User: What is the target, and what is the starting antibody?

Advisor: The target is a Suppressor of forked domain-containing protein from Obtectomera, possibly a single domain of it: MENRNGGRERAEALFEQVLAVYPARVDVCSTYVDMLVKNGDKEHVRQVMERMTSQTLPARKMKILYKKWIEVEERMGDHDQAEVIRQRAAQYMEKAKF

The starting binder is an antibody Fv with heavy and light variable domains: VH: QVQLVQSGAEVKKPGSSVKVSCKASGGSILFQRLSWVRQAPGQGLEWMGWIEPIHGKTNYAQKFQGRVIITADESSNTAYMELNSLKSEDTAVYYCAKKAVERIRSSSRRTPIELDIWGQGTMVTVSS VL: DIVLTQTPLSLPVSLGDQASISCRSSQSLQYSNGYYPLHWYLQKPGQSPKLLIYKASIRLSGVPDRFSGSGSGTDFTLKISRVEAEDLGVYFCSQWYYYTPITFGAGTKLELK

Here is the predicted structure of the unmutated complex.
Amino acid sequence: MENRNGGRERAEALFEQVLAVYPARVDVCSTYVDMLVKNGDKEHVRQVMERMTSQTLPARKMKILYKKWIEVEERMGDHDQAEVIRQRAAQYMEKAKF
Amino acid sequence: QVQLVQSGAEVKKPGSSVKVSCKASGGSILFQRLSWVRQAPGQGLEWMGWIEPIHGKTNYAQKFQGRVIITADESSNTAYMELNSLKSEDTAVYYCAKKAVERIRSSSRRTPIELDIWGQGTMVTVSS
Amino acid sequence: DIVLTQTPLSLPVSLGDQASISCRSSQSLQYSNGYYPLHWYLQKPGQSPKLLIYKASIRLSGVPDRFSGSGSGTDFTLKISRVEAEDLGVYFCSQWYYYTPITFGAGTKLELK
Repeated sequence: MENRNGGRERAEALFEQVLAVYPARVDVCSTYVDMLVKNGDKEHVRQVMERMTSQTLPARKMKILYKKWIEVEERMGDHDQAEVIRQRAAQYMEKAKF
Repeated sequence: QVQLVQSGAEVKKPGSSVKVSCKASGGSILFQRLSWVRQAPGQGLEWMGWIEPIHGKTNYAQKFQGRVIITADESSNTAYMELNSLKSEDTAVYYCAKKAVERIRSSSRRTPIELDIWGQGTMVTVSS
Repeated sequence: DIVLTQTPLSLPVSLGDQASISCRSSQSLQYSNGYYPLHWYLQKPGQSPKLLIYKASIRLSGVPDRFSGSGSGTDFTLKISRVEAEDLGVYFCSQWYYYTPITFGAGTKLELK
């Protein structure tokens, strides 16, 4: 891992670049969000997850994204927000007609 | 908004088991956190546990640990509560319940989210 | 587990009276975001509990403004400014602190004298 500030910025830039080219790589998104959670960057986590779930993606990938989002909101200690995301995901999956 | 409909009343003998169902509509059960709560006649409410199917997690109240099994089936959108080794003290109305959200907002703004959605209840009577 | 102690257990009233119900928690209920996960329910005979007040003081949409909740830390109160017949039943407080089991108070029966 590079120095705290420079390595963090470079890693973020790399994740953003990969997701810009491969927006359906939910595995990359998951790793990126895990890094942001460890760095305590709650607002950035939410921005990334909002952006990813606002895309038109296959329902299977959307399920993975919502599962991850609920996990990280709980890890960040925001149980109210986790419940909001649970409800959003439940409604999304019903409308996606599984 | 999610609605919860439970299976019908049951009469059981001591030592047997009961499995109560809770069918959800208005949202996929996979992403919901569902609780089971019971109420003996003339008594207060007692939380039994919850399930969060998407994460494969359950959490049981200590009193019921080892006797209760809470499961969910995504295909039927139904949760189940099974209580084993029944005793007369287990005679109660059993409810499934969940939190609800009045509105869903982006992550930049949090909204009060506490609504409560309950099934209609299932009377389980344990008698010899 | 967090114990919720309600007083009184029985509250006889006349219609039009003010009613006050106390719920005391065995430990502080404050979330890091300043909210209290302490909630008030009314249960009428043969019905599921119905939420009235959540997060100690927020009235659920559609609940009459004669209901109010207050309190902080360990001490919480539900007040009804003028009791109506539809308000009769059993009132429960509940806490849904996410790291602990959900628990309920024993209930307060609001009934006519």

Residues are numbered sequentially along each chain. None of these binders has been made or assayed, so every structure and binding effect here is a prediction.

User: Where does the antibody sit?

Advisor: On a mostly helical surface. Heavy F31 lies against target K63, Y66, I70, A89 and M93, with heavy H55 nearby on target K67, I70 and E71. Salt bridges join heavy R33 to target E74, heavy E52 to target R86, and heavy E74 to target K63. CDR-H3 covers target D80, E83, V84 and Q87, while the light chain meets target H79 and D80.

User: What does heavy S106R do?

Advisor: S106, in CDR-H3, has no steady contact with the target. Predicted binding stays about the same. The pose shifts, but arginine finds no lasting partner either, so the starting sequence remains the working design.

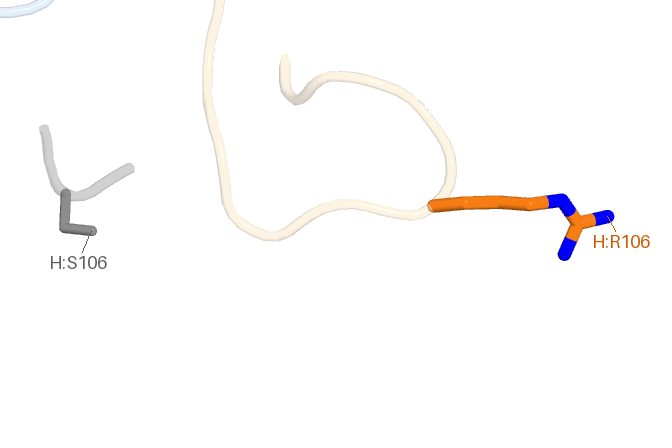
Heavy S106R, with the old binder laid onto the new pose and no target residue near enough to draw; close-ups show old side chains in gray, new ones in orange and target residues in blue. Each close-up shows one of several predicted models, with close polar atoms joined by dashes; some don't hold up in repeat predictions, and the text doesn't count them.

User: What about heavy H55F with light Y98H and Y99N?

Advisor: Heavy H55, in CDR-H2, hydrogen-bonds to target E71 and the backbone of target K67. In CDR-L3, both tyrosines rest on target H79, and Y98 hydrogen-bonds to target D80. Computed binding is essentially unchanged, and the variant is set aside.

Heavy F55 keeps the packing without the hydrogen bonds, light H98 hydrogen-bonds to target H79, and light N99 only grazes the target. The pose shifts, and heavy R33 and E74 lose their salt bridges. Gains and losses may cancel.

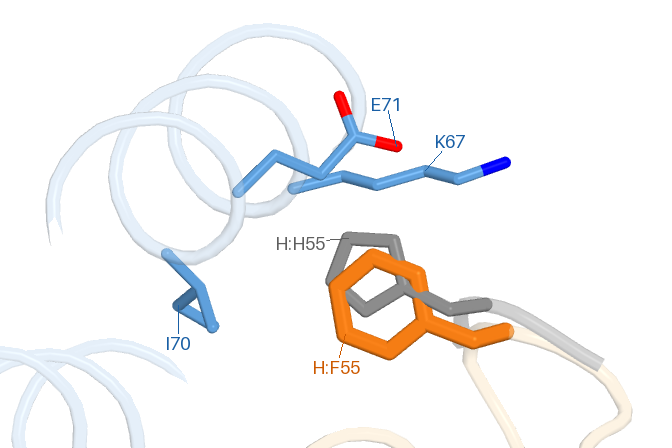
Heavy H55F beside target K67, I70 and E71.

User: And heavy F31L with light Y98W?

Advisor: Heavy F31, in CDR-H1, covers the largely hydrophobic patch around target I70 and M93, while light Y98 contacts target H79 and D80. The pair is predicted to impair binding severely and is dropped. No reliable pose emerges. Leucine may fill the patch less well than a ring, or tryptophan may crowd its site; this variant cannot separate the two.

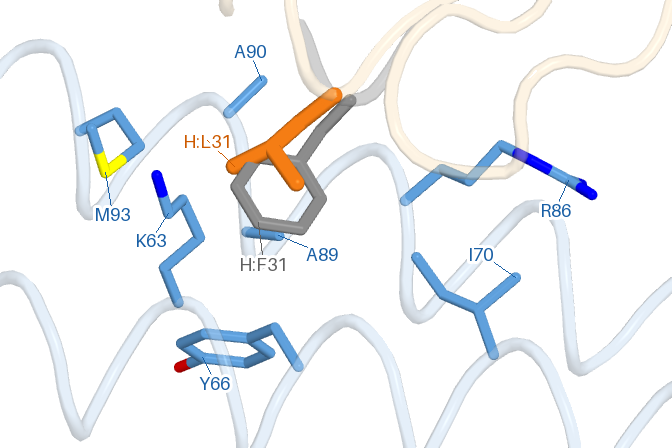
Heavy F31L with target K63, Y66, I70, R86, A89, A90 and M93.

User: How does heavy F31N with heavy S107G fare?

Advisor: F31 sits on that same patch, whereas S107, in CDR-H3, has no stable target contact. Computed binding goes down sharply, leaving the working design as it is. The complex cannot be placed with confidence. A small polar amide probably suits the patch poorly, though glycine could also loosen CDR-H3.

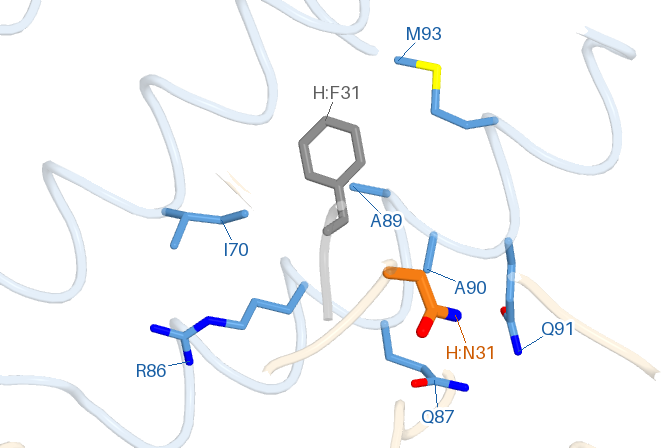
Heavy F31N, laid onto the earlier design's pose, with target I70, R86, Q87, A89, A90, Q91 and M93.

User: What happens with heavy H55D alone?

Advisor: The histidine lies across target K67, I70 and E71, hydrogen-bonding on either side. This variant is expected to be a much weaker binder and is not kept. In a shifted pose, aspartate forms a salt bridge with target K67 but loses I70 and E71. The likely lesson is that a charge pair cannot replace the ring's packing, especially with acidic E71 nearby.

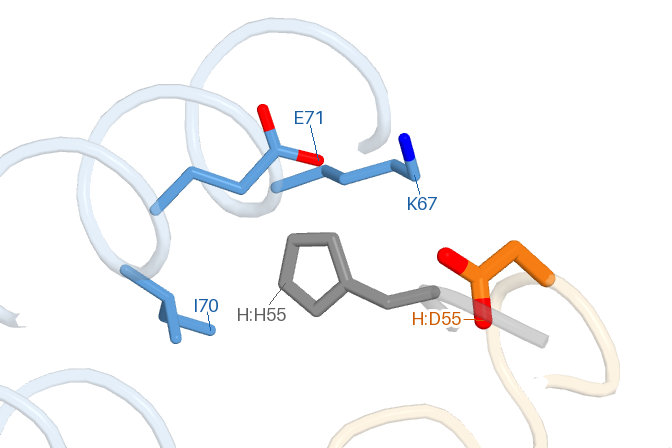
Heavy H55D beside target K67, I70 and E71.

User: What about heavy G26S and S28G with light N33H?

Advisor: All are at the fringe: heavy G26 brushes target E94, heavy S28 brushes target A90 and M93, and light N33 brushes target D80. The modelled interface is about as good as before, so none is carried forward. Both heavy positions lose their faint contacts, light H33 still grazes D80, and heavy K99 gains a salt bridge with target E83. These marginal changes seem to add up to little.

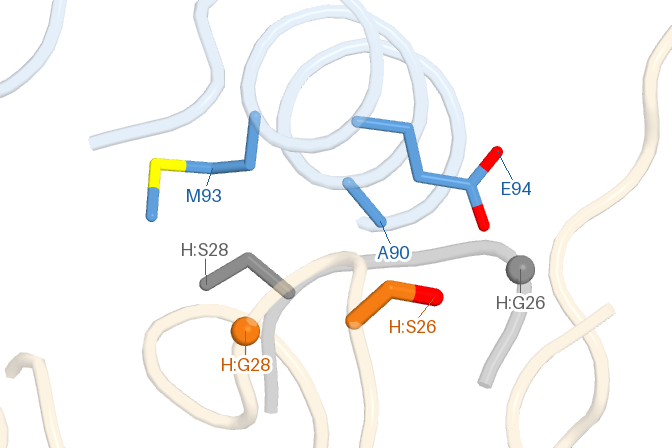
Heavy S28G and G26S near target A90, M93 and E94.

User: And heavy G27T with heavy F31R?

Advisor: G27 just reaches target E94, and F31 occupies the hydrophobic patch. The modelled interface deteriorates badly, and the pair is discarded. There is no dependable pose to inspect. Arginine would bring positive charge to a nonpolar surface flanked by target K63 and R86, a plausible cause, although threonine may also restrict the loop's backbone.

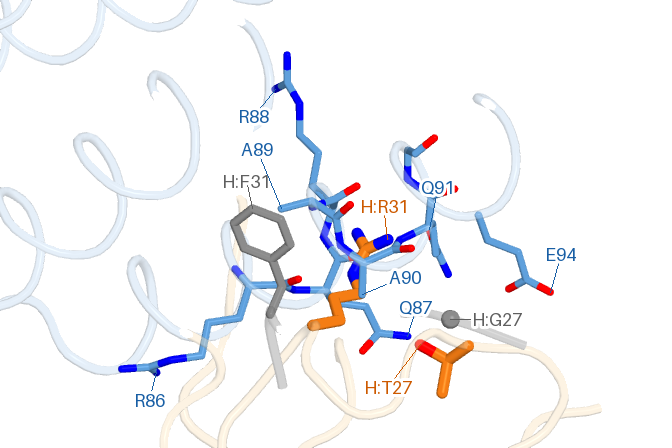
Heavy F31R and G27T, laid onto the earlier design's pose, with target R86, Q87, R88, A89, A90, Q91, Y92 and E94.

User: What does heavy S28A do?

Advisor: The serine, in CDR-H1, makes only glancing contact with target A90 and M93. The substitution is predicted to improve binding, and this variant becomes the working design. The pose shifts, and heavy A28 forms a backbone-to-backbone hydrogen bond with target A90. A small nonpolar side chain probably lets the loop settle closer to this hydrophobic spot.

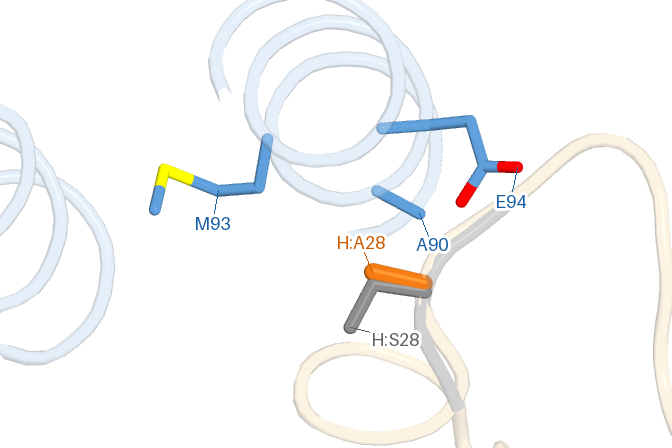
Heavy S28A near target A90, M93 and E94.

User: What about heavy I104D with heavy P112A?

Advisor: Both are in CDR-H3, where I104 has no steady target contact and P112 rests on target D80 and E83. Computed binding goes up, and both substitutions join the working design. A112 touches the same residues and D104 stays unengaged, so the contacts do not explain the gain. A change in loop shape or flexibility is possible.

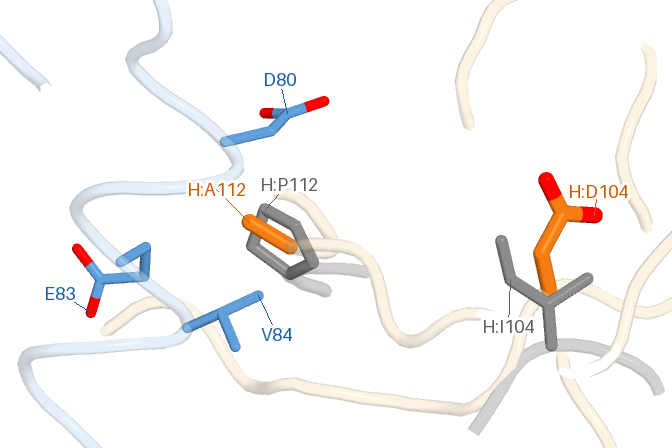
Heavy P112A and I104D, with target D80, E83 and V84.

User: How about heavy F31H with heavy A112G?

Advisor: F31 now touches target A90 as well as the rest of its patch, and A112 sits on target D80 and E83. This is expected to be a far weaker binder, so the working design stands. No trustworthy pose is found. Histidine keeps a ring but is smaller and more polar. Each F31 substitution so far has had a companion, yet their shared result suggests that phenylalanine anchors the interface.

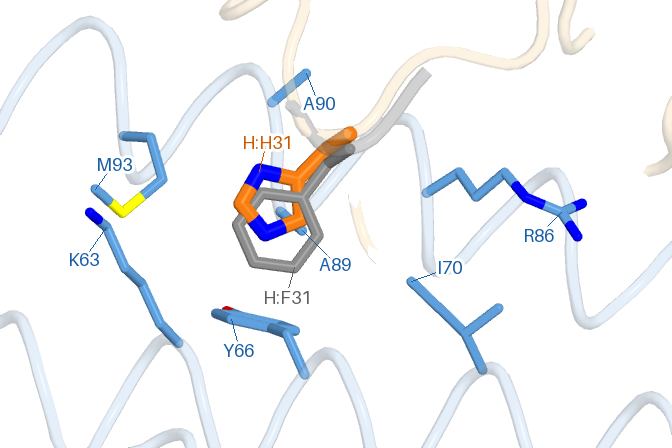
Heavy F31H with target K63, Y66, I70, R86, A89, A90 and M93.

User: What happens with heavy R110E and E114A plus light P37Y and Y98H?

Advisor: Heavy R110 leans on target V84, and light Y98 on target H79. Neither heavy E114 nor light P37, in CDR-L1, has a steady target contact. The modelled interface improves, and all four enter the working design.

Light Y37 packs against target D80 and hydrogen-bonds to it. Heavy E110 and light H98 keep their predecessors' contacts, and heavy A114 stays clear. Light Y97 gains packing on target H79 and hydrogen bonds to the backbone of target G77 and H79, while heavy V101 loses a backbone hydrogen bond to target Q87. The tyrosine's reach to D80 is an appealing explanation, but no substitution is isolated.

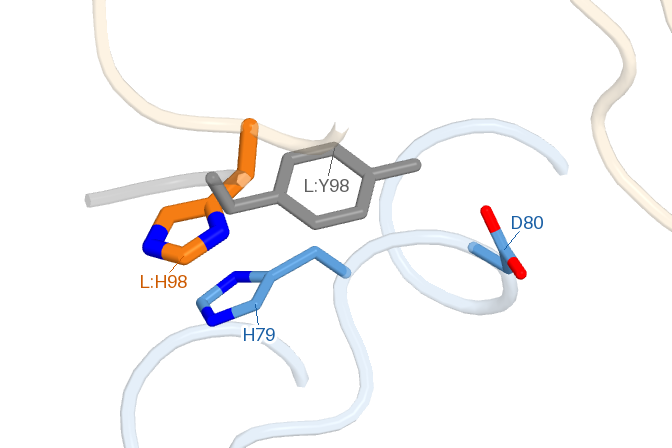
Light Y98H beside target H79 and D80.

User: And heavy Q32L and H55F with light W96D?

Advisor: Heavy Q32 lies against target A90, heavy H55 packs and hydrogen-bonds along target K67, I70 and E71, and light W96 has no stable target contact. The variant is expected to be a stronger binder and becomes the working design.

Heavy L32 stays on A90, a natural partner for a nonpolar side chain. Heavy F55 keeps only the packing, and light D96 remains unengaged. Heavy F31 adds target K67, heavy K98 hydrogen-bonds to target Q87, and light Y31 bonds to the backbone of target G77. Light Y97 loses its backbone bonds, and heavy E74 its salt bridge. Better hydrophobic packing may contribute, though H55F also appeared in a neutral variant and cannot take the credit alone.

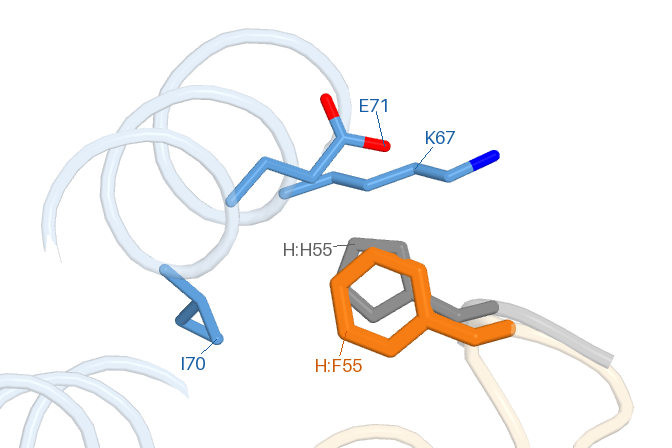
Heavy H55F against target K67, I70 and E71.

User: What does heavy G26E do?

Advisor: The glycine skims target Q91 and E94. Computed binding holds level, and the substitution is not adopted. Glutamate skims the same residues, suggesting a tolerant edge position. Other contacts appear, including the salt bridge from heavy E74 to target K63, without a net predicted benefit.

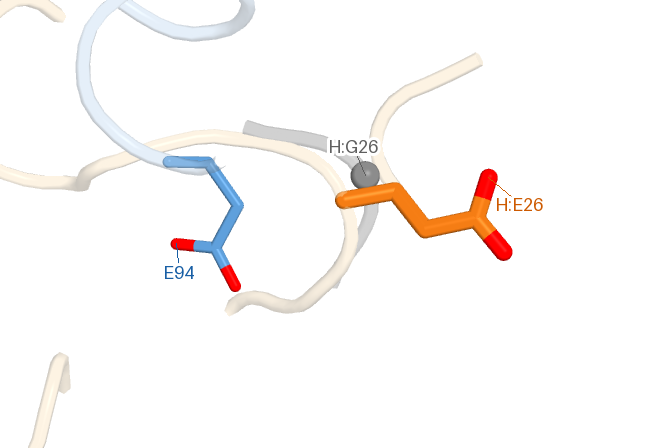
Heavy G26E near target E94.

User: And light Y99T?

Advisor: In the working design, this tyrosine hardly touches target H79. The substitution leaves predicted binding much the same and is not kept. Threonine makes no steady contact, so the ring was probably contributing little.

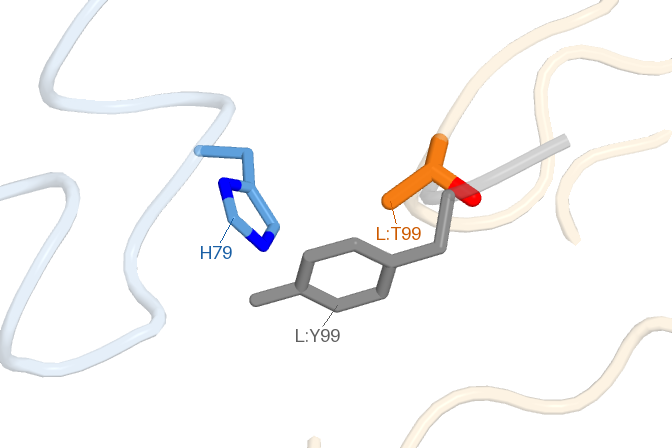
Light Y99T near target H79.

User: What about heavy T111V with light Y99R?

Advisor: Heavy T111 grazes target D80 and V84, and light Y99 grazes target H79. The modelled interface is no better or worse overall, so the working design stays. Heavy V111 brushes only V84, and light R99 finds no partner. Heavy V101 gains packing on target E83, light H98 hydrogen-bonds to target H79, and heavy R109 is no longer close to the like-charged target R46. Both substituted positions appear peripheral.

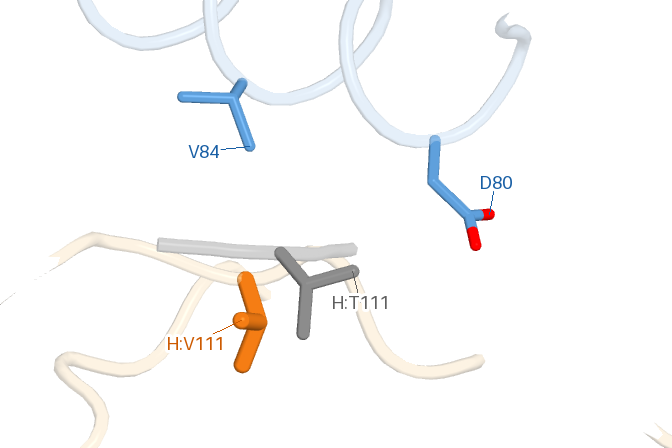
Heavy T111V near target D80 and V84.

User: How do heavy L30P, F55S and A112W fare together?

Advisor: L30 rests on target K63, F55 on target K67, I70 and E71, and A112 on target D80 and E83. Computed binding goes down, and the variant is dropped. None of the new residues holds a steady contact, and heavy F31 loses target K67. A few contacts form elsewhere but apparently do not compensate. Proline may distort CDR-H1, serine lacks the ring's surface, and tryptophan may be too bulky, though their shares are unknown.

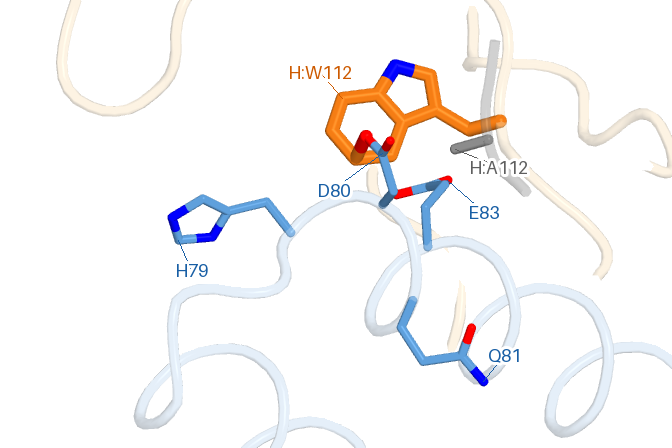
Heavy A112W with target H79, D80, Q81 and E83.

User: Which design comes out best overall?

Advisor: The working design with heavy S28A, Q32L, H55F, I104D, R110E, P112A and E114A, and light P37Y, W96D and Y98H. It has a confident modelled interface and is expected to be a much stronger binder than the start.

Its sequence is: VH: QVQLVQSGAEVKKPGSSVKVSCKASGGAILFLRLSWVRQAPGQGLEWMGWIEPIFGKTNYAQKFQGRVIITADESSNTAYMELNSLKSEDTAVYYCAKKAVERDRSSSRETAIALDIWGQGTMVTVSS VL: DIVLTQTPLSLPVSLGDQASISCRSSQSLQYSNGYYYLHWYLQKPGQSPKLLIYKASIRLSGVPDRFSGSGSGTDFTLKISRVEAEDLGVYFCSQDYHYTPITFGAGTKLELK

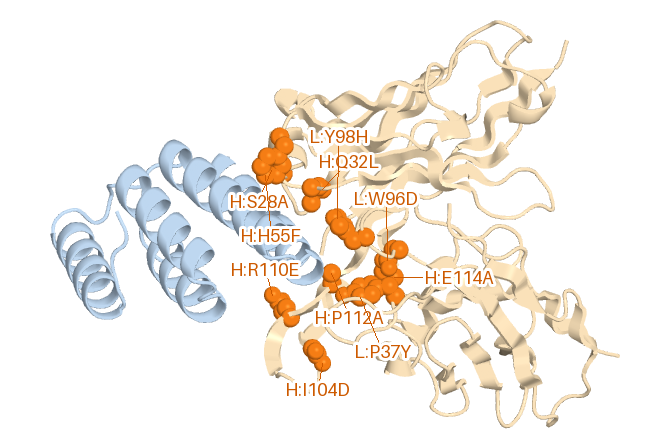
The final complex, with the target in pale blue, the binder in pale orange and side chains that differ from the start as orange spheres.

User: So what does this target want from a binder?

Advisor: The predictions favor a hydrophobic center: phenylalanine at heavy 31 on the patch around target Y66, I70, A89 and M93, and a ring, histidine or phenylalanine, at heavy 55 across target K67, I70 and E71. Alanine at heavy 28 suits target A90, and the best design also puts leucines at heavy 30 and 32 and a small residue at heavy 112.

Around that center, the favored design pairs heavy R33 with target E74, heavy E52 with target R86, heavy R109 with target E43, and light K55 with target D80. Light Y31 and Y37 supply rings that also hydrogen-bond to target H79 and D80, respectively.

The predictions argue against replacing heavy F31, against aspartate at heavy 55 and, less certainly, against serine there, proline at heavy 30 or bulk at heavy 112. The substitutions tried at heavy 26, 106 and 111 and light 99 offer little predicted gain.